# Fitting a helical minibinder to a tryptophan among charged residues

The site on this target, a nuclear transport factor 2 family protein from Actinomycetes, posed a mixed chemical problem. A loop presented a large aromatic tryptophan, while nearby aspartates and arginines offered charges of both signs. A binder had to cover nonpolar surface without leaving polar groups buried and unpaired.

Target sequence: MLTDPAVRALVAAVNAGDREAFHGVLTPDATMSDDGSDRDLQQWTDREIFGAGGHMDIESESEDGRSLIVRFRNDTWGEMRTAWRFEVAENGRISRFETGQT

Starting binder, 87 residues: GRFTLEEAIELVALAEERDPAFVERLARSLGLEPGDSEDAAEALQARFREMGPEERDMYARKMYRYMRRVYGERFRAPESIARAAAR

Folding the sequences together gives this model.
Amino acid sequence: MLTDPAVRALVAAVNAGDREAFHGVLTPDATMSDDGSDRDLQQWTDREIFGAGGHMDIESESEDGRSLIVRFRNDTWGEMRTAWRFEVAENGRISRFETGQT
Amino acid sequence: GRFTLEEAIELVALAEERDPAFVERLARSLGLEPGDSEDAAEALQARFREMGPEERDMYARKMYRYMRRVYGERFRAPESIARAAAR
């Protein structure tokens, strides 16, 4: 379904609640932003994903599979339509992701 | 155009009145561990006083958008708050 294997693995890890798998697809120094503001990646994902039952339903992906439109939901905010953009390093791991409401 | 501290504080109170469970969930997501929804509103307001204006604005906008999405016309905020959200 998802074209990029790292993005596919990241989405699977989120939906499984699997922290270890999630961090395994990232570079060690990966960064992120939420609604245009950089956040501490581990703190944000613990709060918004793994600590709050985060879930991704993919509406669409770009041709290269590195931009998605996602119906993201968690226990805090409910469901939000969000855009996700991924930067993938040469080794195939994700070095940055940007998410925000559309 | 950002939510002022006063507008963010008022938004918490308006959200608590309409959806106290949401205010409690948001407070817990911030690690505040309130005993009930009134404690959650107070804790969230206290946290908003400590936040920098950019982070406070982001949370206030998310709260406003949540309340509008879930309640629509049933959630009516004062004009100042509606304008802050639109800025």

Every structure and binding outcome here came from prediction, and none was measured.

Initially, binder helices 2 and 4 gathered Phe22, Leu26, Tyr59, Lys62, Met63 and Tyr66 around the target's Trp77, and Lys62 also formed a salt bridge with target Asp34. Each candidate was made from, and compared with, the best design so far, called the incumbent.

## 1. Ser29Glu and Arg65Leu

Binder Ser29, in helix 2, grazed target Arg47 and Thr76, while binder Arg65, in helix 4, just reached target Gln101. With both replaced, predicted affinity fell sharply, and the starting design stayed. No reliable pose emerged, so contacts could not explain the loss or assign it to either substitution.

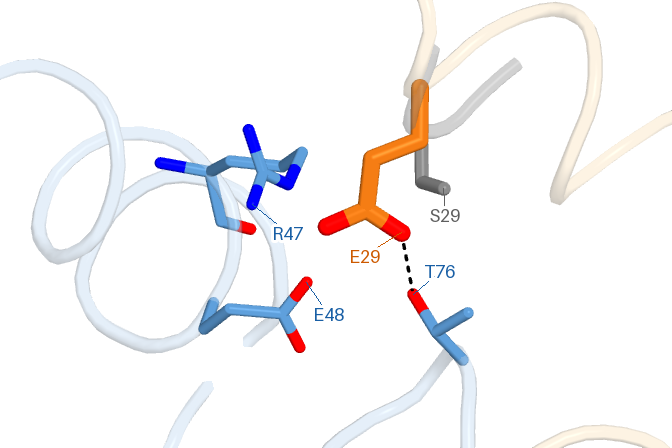
Ser29Glu beside target Arg47, Glu48 and Thr76, with the old side chain gray, the new one orange and target residues blue. These views use one predicted model apiece and draw its polar contacts as dashes; the description keeps to bonds found in a majority of the models.

## 2. Met63Lys

Met63, in binder helix 4, rested against target Trp77. Lysine was predicted to impair binding severely and was discarded. The complex could not be modelled with confidence, but placing a charge where a nonpolar side chain had met the indole ring probably carried a desolvation cost.

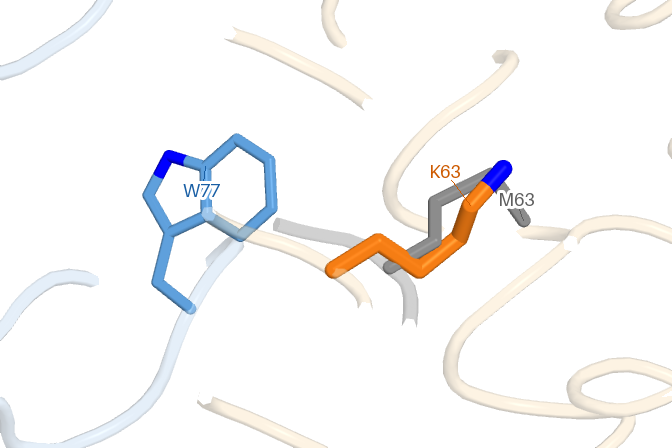
Met63Lys beside target Trp77.

## 3. Ser29Ala and Val70Arg

Binder Ser29 lightly touched target Arg47 and Thr76; binder Val70, in helix 4, had no consistent target partner. The pair of substitutions was expected to hurt and was dropped.

Ala29 lay against target Thr76 and binder Tyr59 met target Arg47. However, binder Arg25 lost its hydrogen bond to the target's Asp75 backbone, and binder Tyr66 left target Trp77. Those losses may have outweighed the gains.

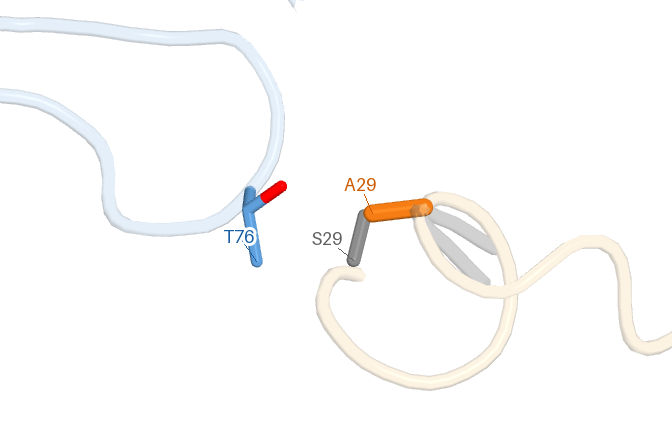
Ser29Ala near target Thr76, with the old binder laid onto the new pose.

## 4. Arg69Asn

From binder helix 4, Arg69 hydrogen-bonded to the backbone of target Trp77 and Glu79. Predicted affinity rose with asparagine, and this candidate became the incumbent.

Asn69 only brushed target Thr102, but the pose shifted. Binder Ser29 bonded to the target's Thr76 backbone, binder Asp57 paired with target Arg39, and binder Met58 settled against target Arg47. Binder Arg25, Leu26 and Tyr66 lost contacts with target Asp75, Thr76 and Trp77, respectively. The benefit probably came from this reseating more than from asparagine's own contact.

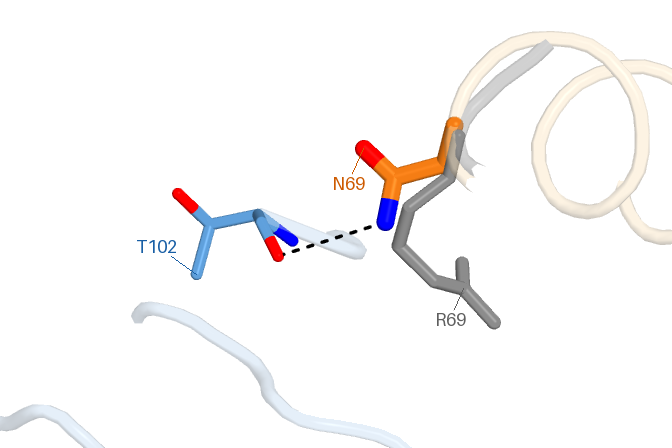
Arg69Asn near target Thr102, with the old binder laid onto the new pose.

## 5. Met58Tyr

Met58, in binder helix 4, now leaned on target Arg47 and Glu48. Tyrosine was predicted to improve binding and was carried forward.

Tyr58 hydrogen-bonded to target Asp34 and Trp44 and packed against Asp34, Ser37 and Arg39. A ring tipped with a hydroxyl plausibly suited this polar patch better than methionine. The pose moved again: binder Arg25 and Tyr66 recovered their lost contacts, and binder Tyr59 bonded to target Arg47, while binder Ser29, Asp57 and Arg61 gave up polar interactions.

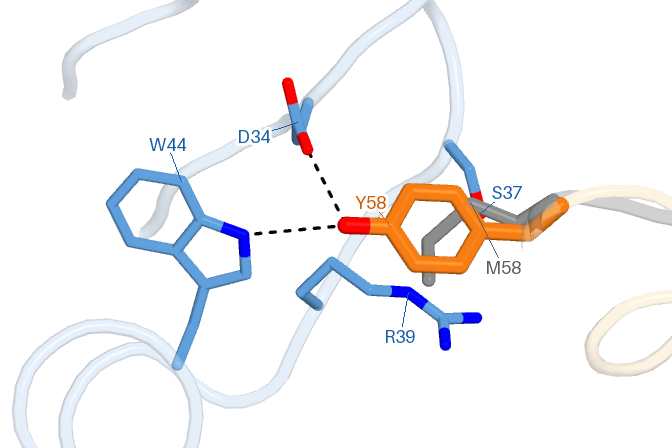
Met58Tyr among target Asp34, Ser37, Arg39 and Trp44, with the old binder laid onto the new pose.

## 6. Arg25Tyr

Arg25, in binder helix 2, donated hydrogen bonds to the backbone of target Asp75 and Thr76. The substitution was expected to hurt badly, so arginine remained. No dependable pose was obtained. Tyrosine presumably could not imitate a flexible side chain able to reach several backbone carbonyls.

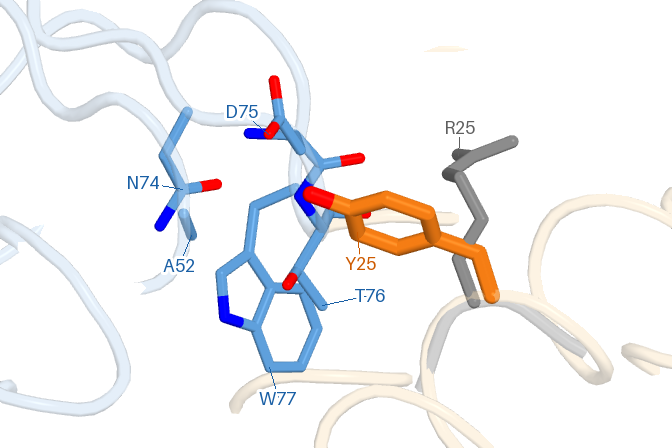
Arg25Tyr near target Asp75, Thr76 and Trp77, with the variant laid onto the earlier pose.

## 7. Tyr58Trp and Arg65Lys

Binder Tyr58 bonded to target Asp34 and Trp44, while binder Arg65 formed a salt bridge with target Asp35 and lay against Gln101. Predicted affinity dropped steeply, and neither substitution was kept.

Lys65 preserved both partners. Trp58 still bonded to target Asp34 and contacted Arg39, Glu48 and Trp77, but the Trp44 bond vanished, and binder Tyr66 came off target Trp77. The bulkier ring may have fitted poorly, although its effect was not separated from the lysine's.

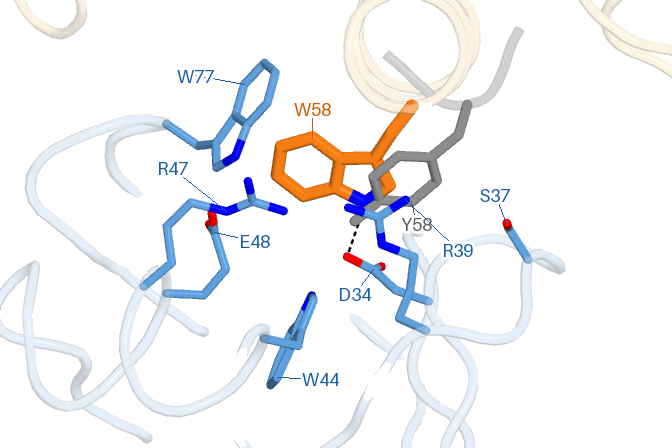
Tyr58Trp among target residues including Asp34, Arg39, Trp44, Glu48 and Trp77.

## 8. Leu26Thr

Leu26, in binder helix 2, sat against target Trp77. Threonine was predicted to impair binding, and the incumbent held.

Thr26 still touched the tryptophan, but binder Tyr66 no longer did. Binder Arg25 moved a backbone bond from target Asp75 to Trp77, and binder Arg61 gained a bond to target Ser37. The smaller, more polar threonine likely covered the indole less well.

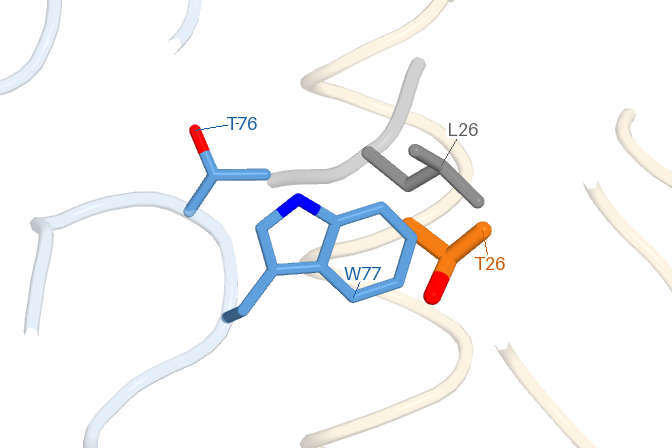
Leu26Thr beside target Thr76 and Trp77.

## 9. Tyr58Lys and Met63Tyr

Binder Tyr58 occupied the patch around target Asp34 and Trp44, and binder Met63 by now only skimmed target Trp77. A large fall in predicted affinity ruled this candidate out. It had no trustworthy pose; losing the ring at 58, crowding at 63, or both could have been responsible.

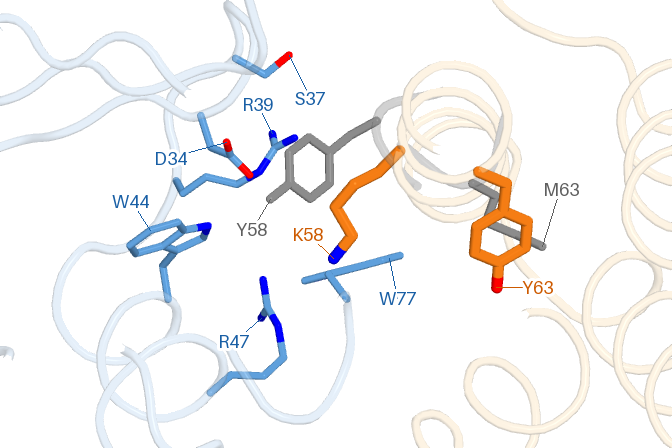
Tyr58Lys and Met63Tyr with target residues including Asp34, Trp44 and Trp77.

## 10. Phe22Leu and Asn69Arg

Phe22, in binder helix 2, contacted target Trp77, while binder Asn69 scarcely reached target Gln101. Together the substitutions were expected to help, and both entered the incumbent.

Leu22 kept the tryptophan contact. The restored Arg69 again bonded to the backbone of target Trp77 and Glu79, and now also lay against Met80 and bonded to Gln101. Binder Tyr59 added packing against target Arg47. Since removing this arginine had earlier been favored, its value may have depended on the pose adopted with Tyr58, though Leu22 could have contributed.

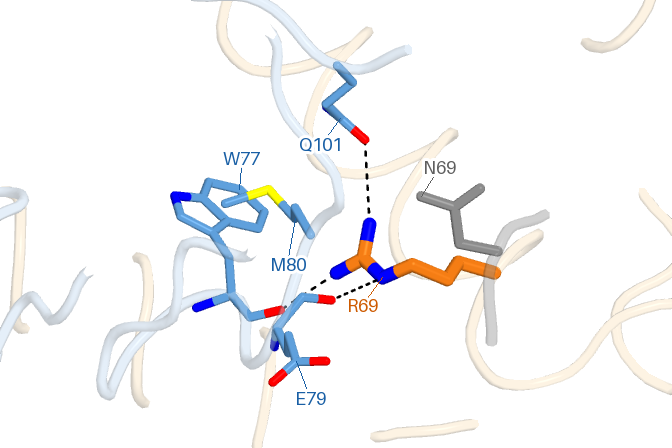
Asn69Arg with target Trp77, Glu79, Met80 and Gln101.

## 11. Arg68Ile

Arg68, in binder helix 4, made no lasting contact with the target. Predicted affinity was essentially unchanged, and the substitution was not adopted. Isoleucine found no partner either, consistent with a position outside the interface.

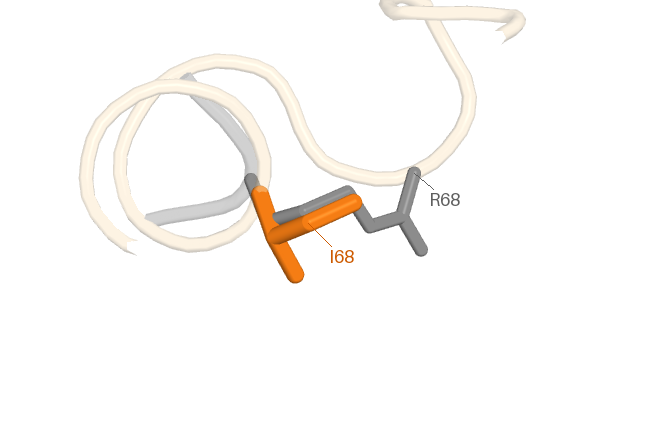
Arg68Ile, with no target residue close enough to draw.

## 12. Glu55Asp

Glu55, in binder helix 4, had glancing contact with target Arg39. Shortening it left predicted binding about the same, so glutamate stayed. Asp55 formed a salt bridge with that arginine, but competition from water may have left the pair little net value.

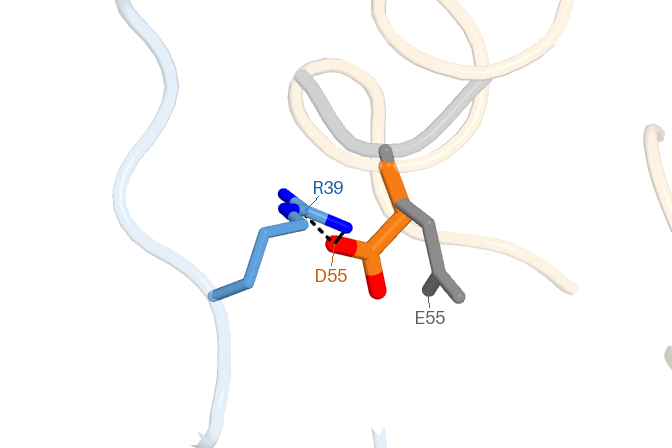
Glu55Asp beside target Arg39.

## 13. Glu17Arg

Glu17 lay in binder helix 1 without a regular target partner. Reversing its charge was expected neither to help nor to hurt, and the incumbent stood. Arg17 also made no persistent contact, probably being too distant to matter.

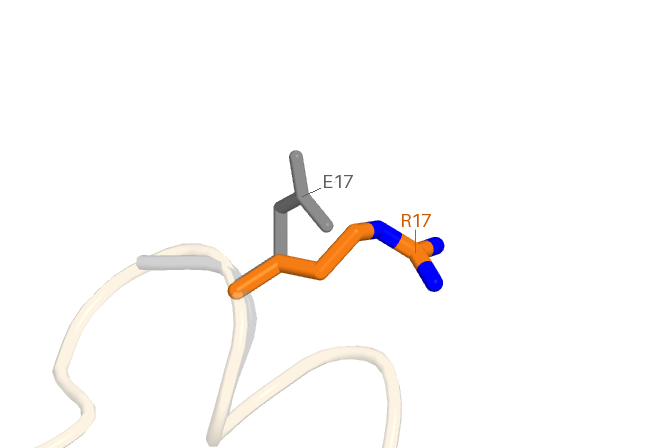
Glu17Arg, with no target residue near enough to show.

## 14. Tyr59Trp and Arg65Gln

Binder Tyr59 both bonded to and rested on target Arg47; binder Arg65 engaged target Asp35 and Gln101. This candidate was predicted to impair binding greatly and was set aside.

Trp59 contacted target Arg47 and Trp77 without the hydrogen bond, and Gln65 reduced the Asp35 salt bridge to a hydrogen bond. Amid other rearrangements, binder Arg25 and Tyr58 lost bonds to target Asp75 and Asp34, respectively. Weakened polar pairing was a plausible cause.

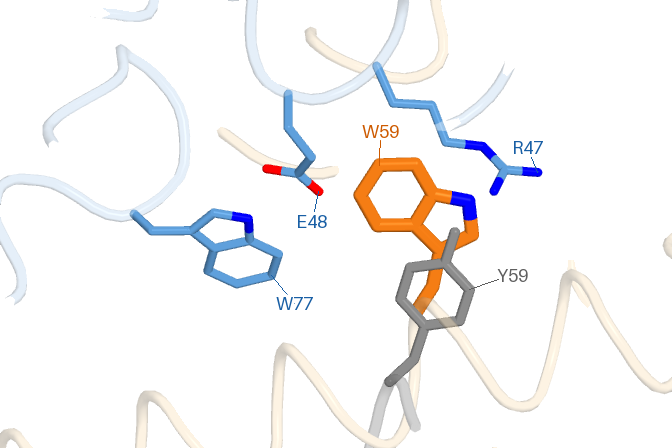
Tyr59Trp beside target Arg47, Glu48 and Trp77.

## 15. Leu26Asp

Binder Leu26 still covered part of target Trp77. With aspartate, predicted affinity plunged, and leucine was retained. No convincing pose remained. Alongside the milder loss with threonine, this suggested that the position needed nonpolar bulk and tolerated a negative charge especially poorly.

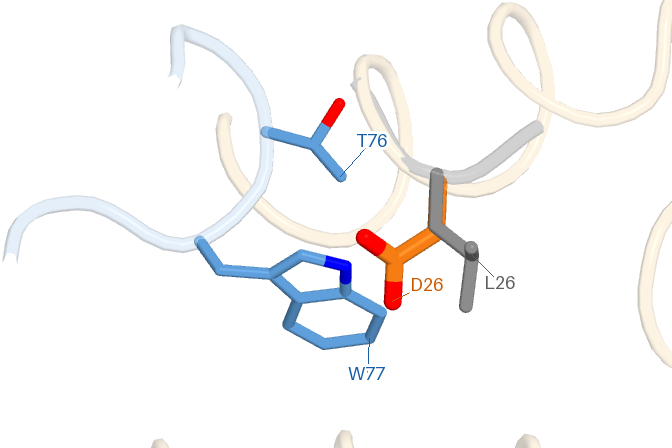
Leu26Asp near target Thr76 and Trp77, with the variant laid onto the earlier pose.

## 16. Leu22Phe and Tyr59Trp

Binder Leu22 touched target Trp77, and binder Tyr59 held target Arg47. Predicted affinity hardly moved, leaving the incumbent in place.

Both new rings contacted target Trp77, Trp59 also lay against target Arg47, and binder Glu55 gained a salt bridge with target Arg39. Tolerance of Trp59 here pointed toward Arg65Gln as the problem in candidate 14, although compensation by Phe22 could not be excluded.

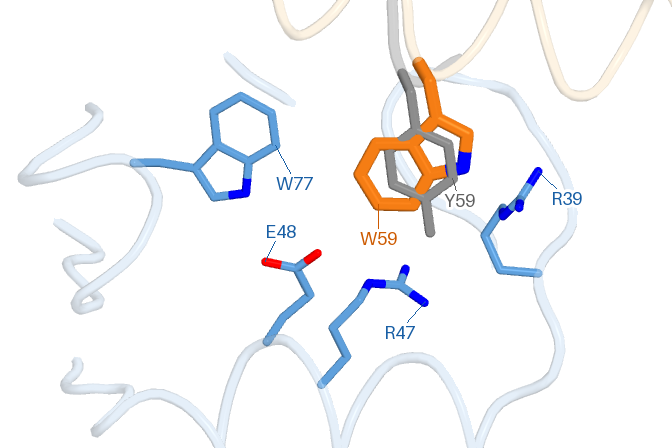
Tyr59Trp with target Arg39, Arg47, Glu48 and Trp77.

## The resulting design and the target's preferences

Candidate 10 was the overall best, with predicted binding far better than the start. It differed only by Phe22Leu and Met58Tyr, because position 69 had returned to arginine.

Final sequence: GRFTLEEAIELVALAEERDPALVERLARSLGLEPGDSEDAAEALQARFREMGPEERDYYARKMYRYMRRVYGERFRAPESIARAAAR

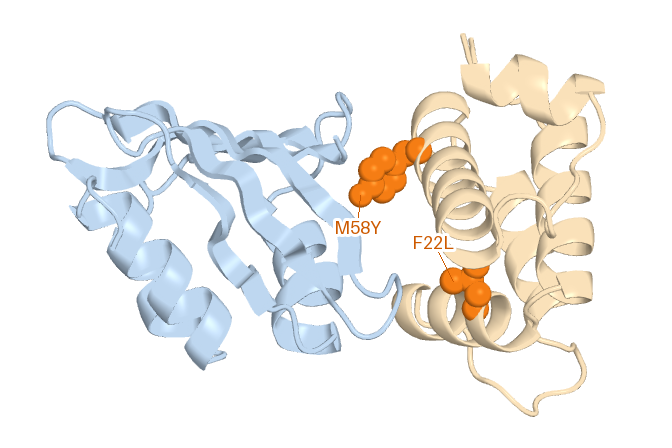
The whole final complex, with the target pale blue, the binder pale orange and side chains that differ from the start as orange spheres.

The predictions favored a nonpolar enclosure for target Trp77, formed by binder Leu22, Leu26, Tyr66 and the side chain of Lys62. Phenylalanine also appeared acceptable at 22. At binder position 58 they favored tyrosine, which combined packing with hydrogen bonds to target Asp34 and Trp44. Binder Tyr59 supplied a ring against target Arg47, with tryptophan tolerated in one pairing.

Around these, the preferred design used long, positive side chains. Binder Lys62 paired with target Asp34 and Asp35, and binder Arg65 with Asp35. Binder Arg25 and Arg69 bonded to the target backbone in and beside the tryptophan loop, although the benefit of Arg69 seemed to depend on the pose.

The predictions disfavored threonine or aspartate at binder position 26, lysine at 63 and tyrosine at 25. Every candidate that replaced Tyr58 or Arg65 also fared much worse, though each carried a second substitution. Changes outside the interface, or an added salt bridge from position 55, brought no predicted gain.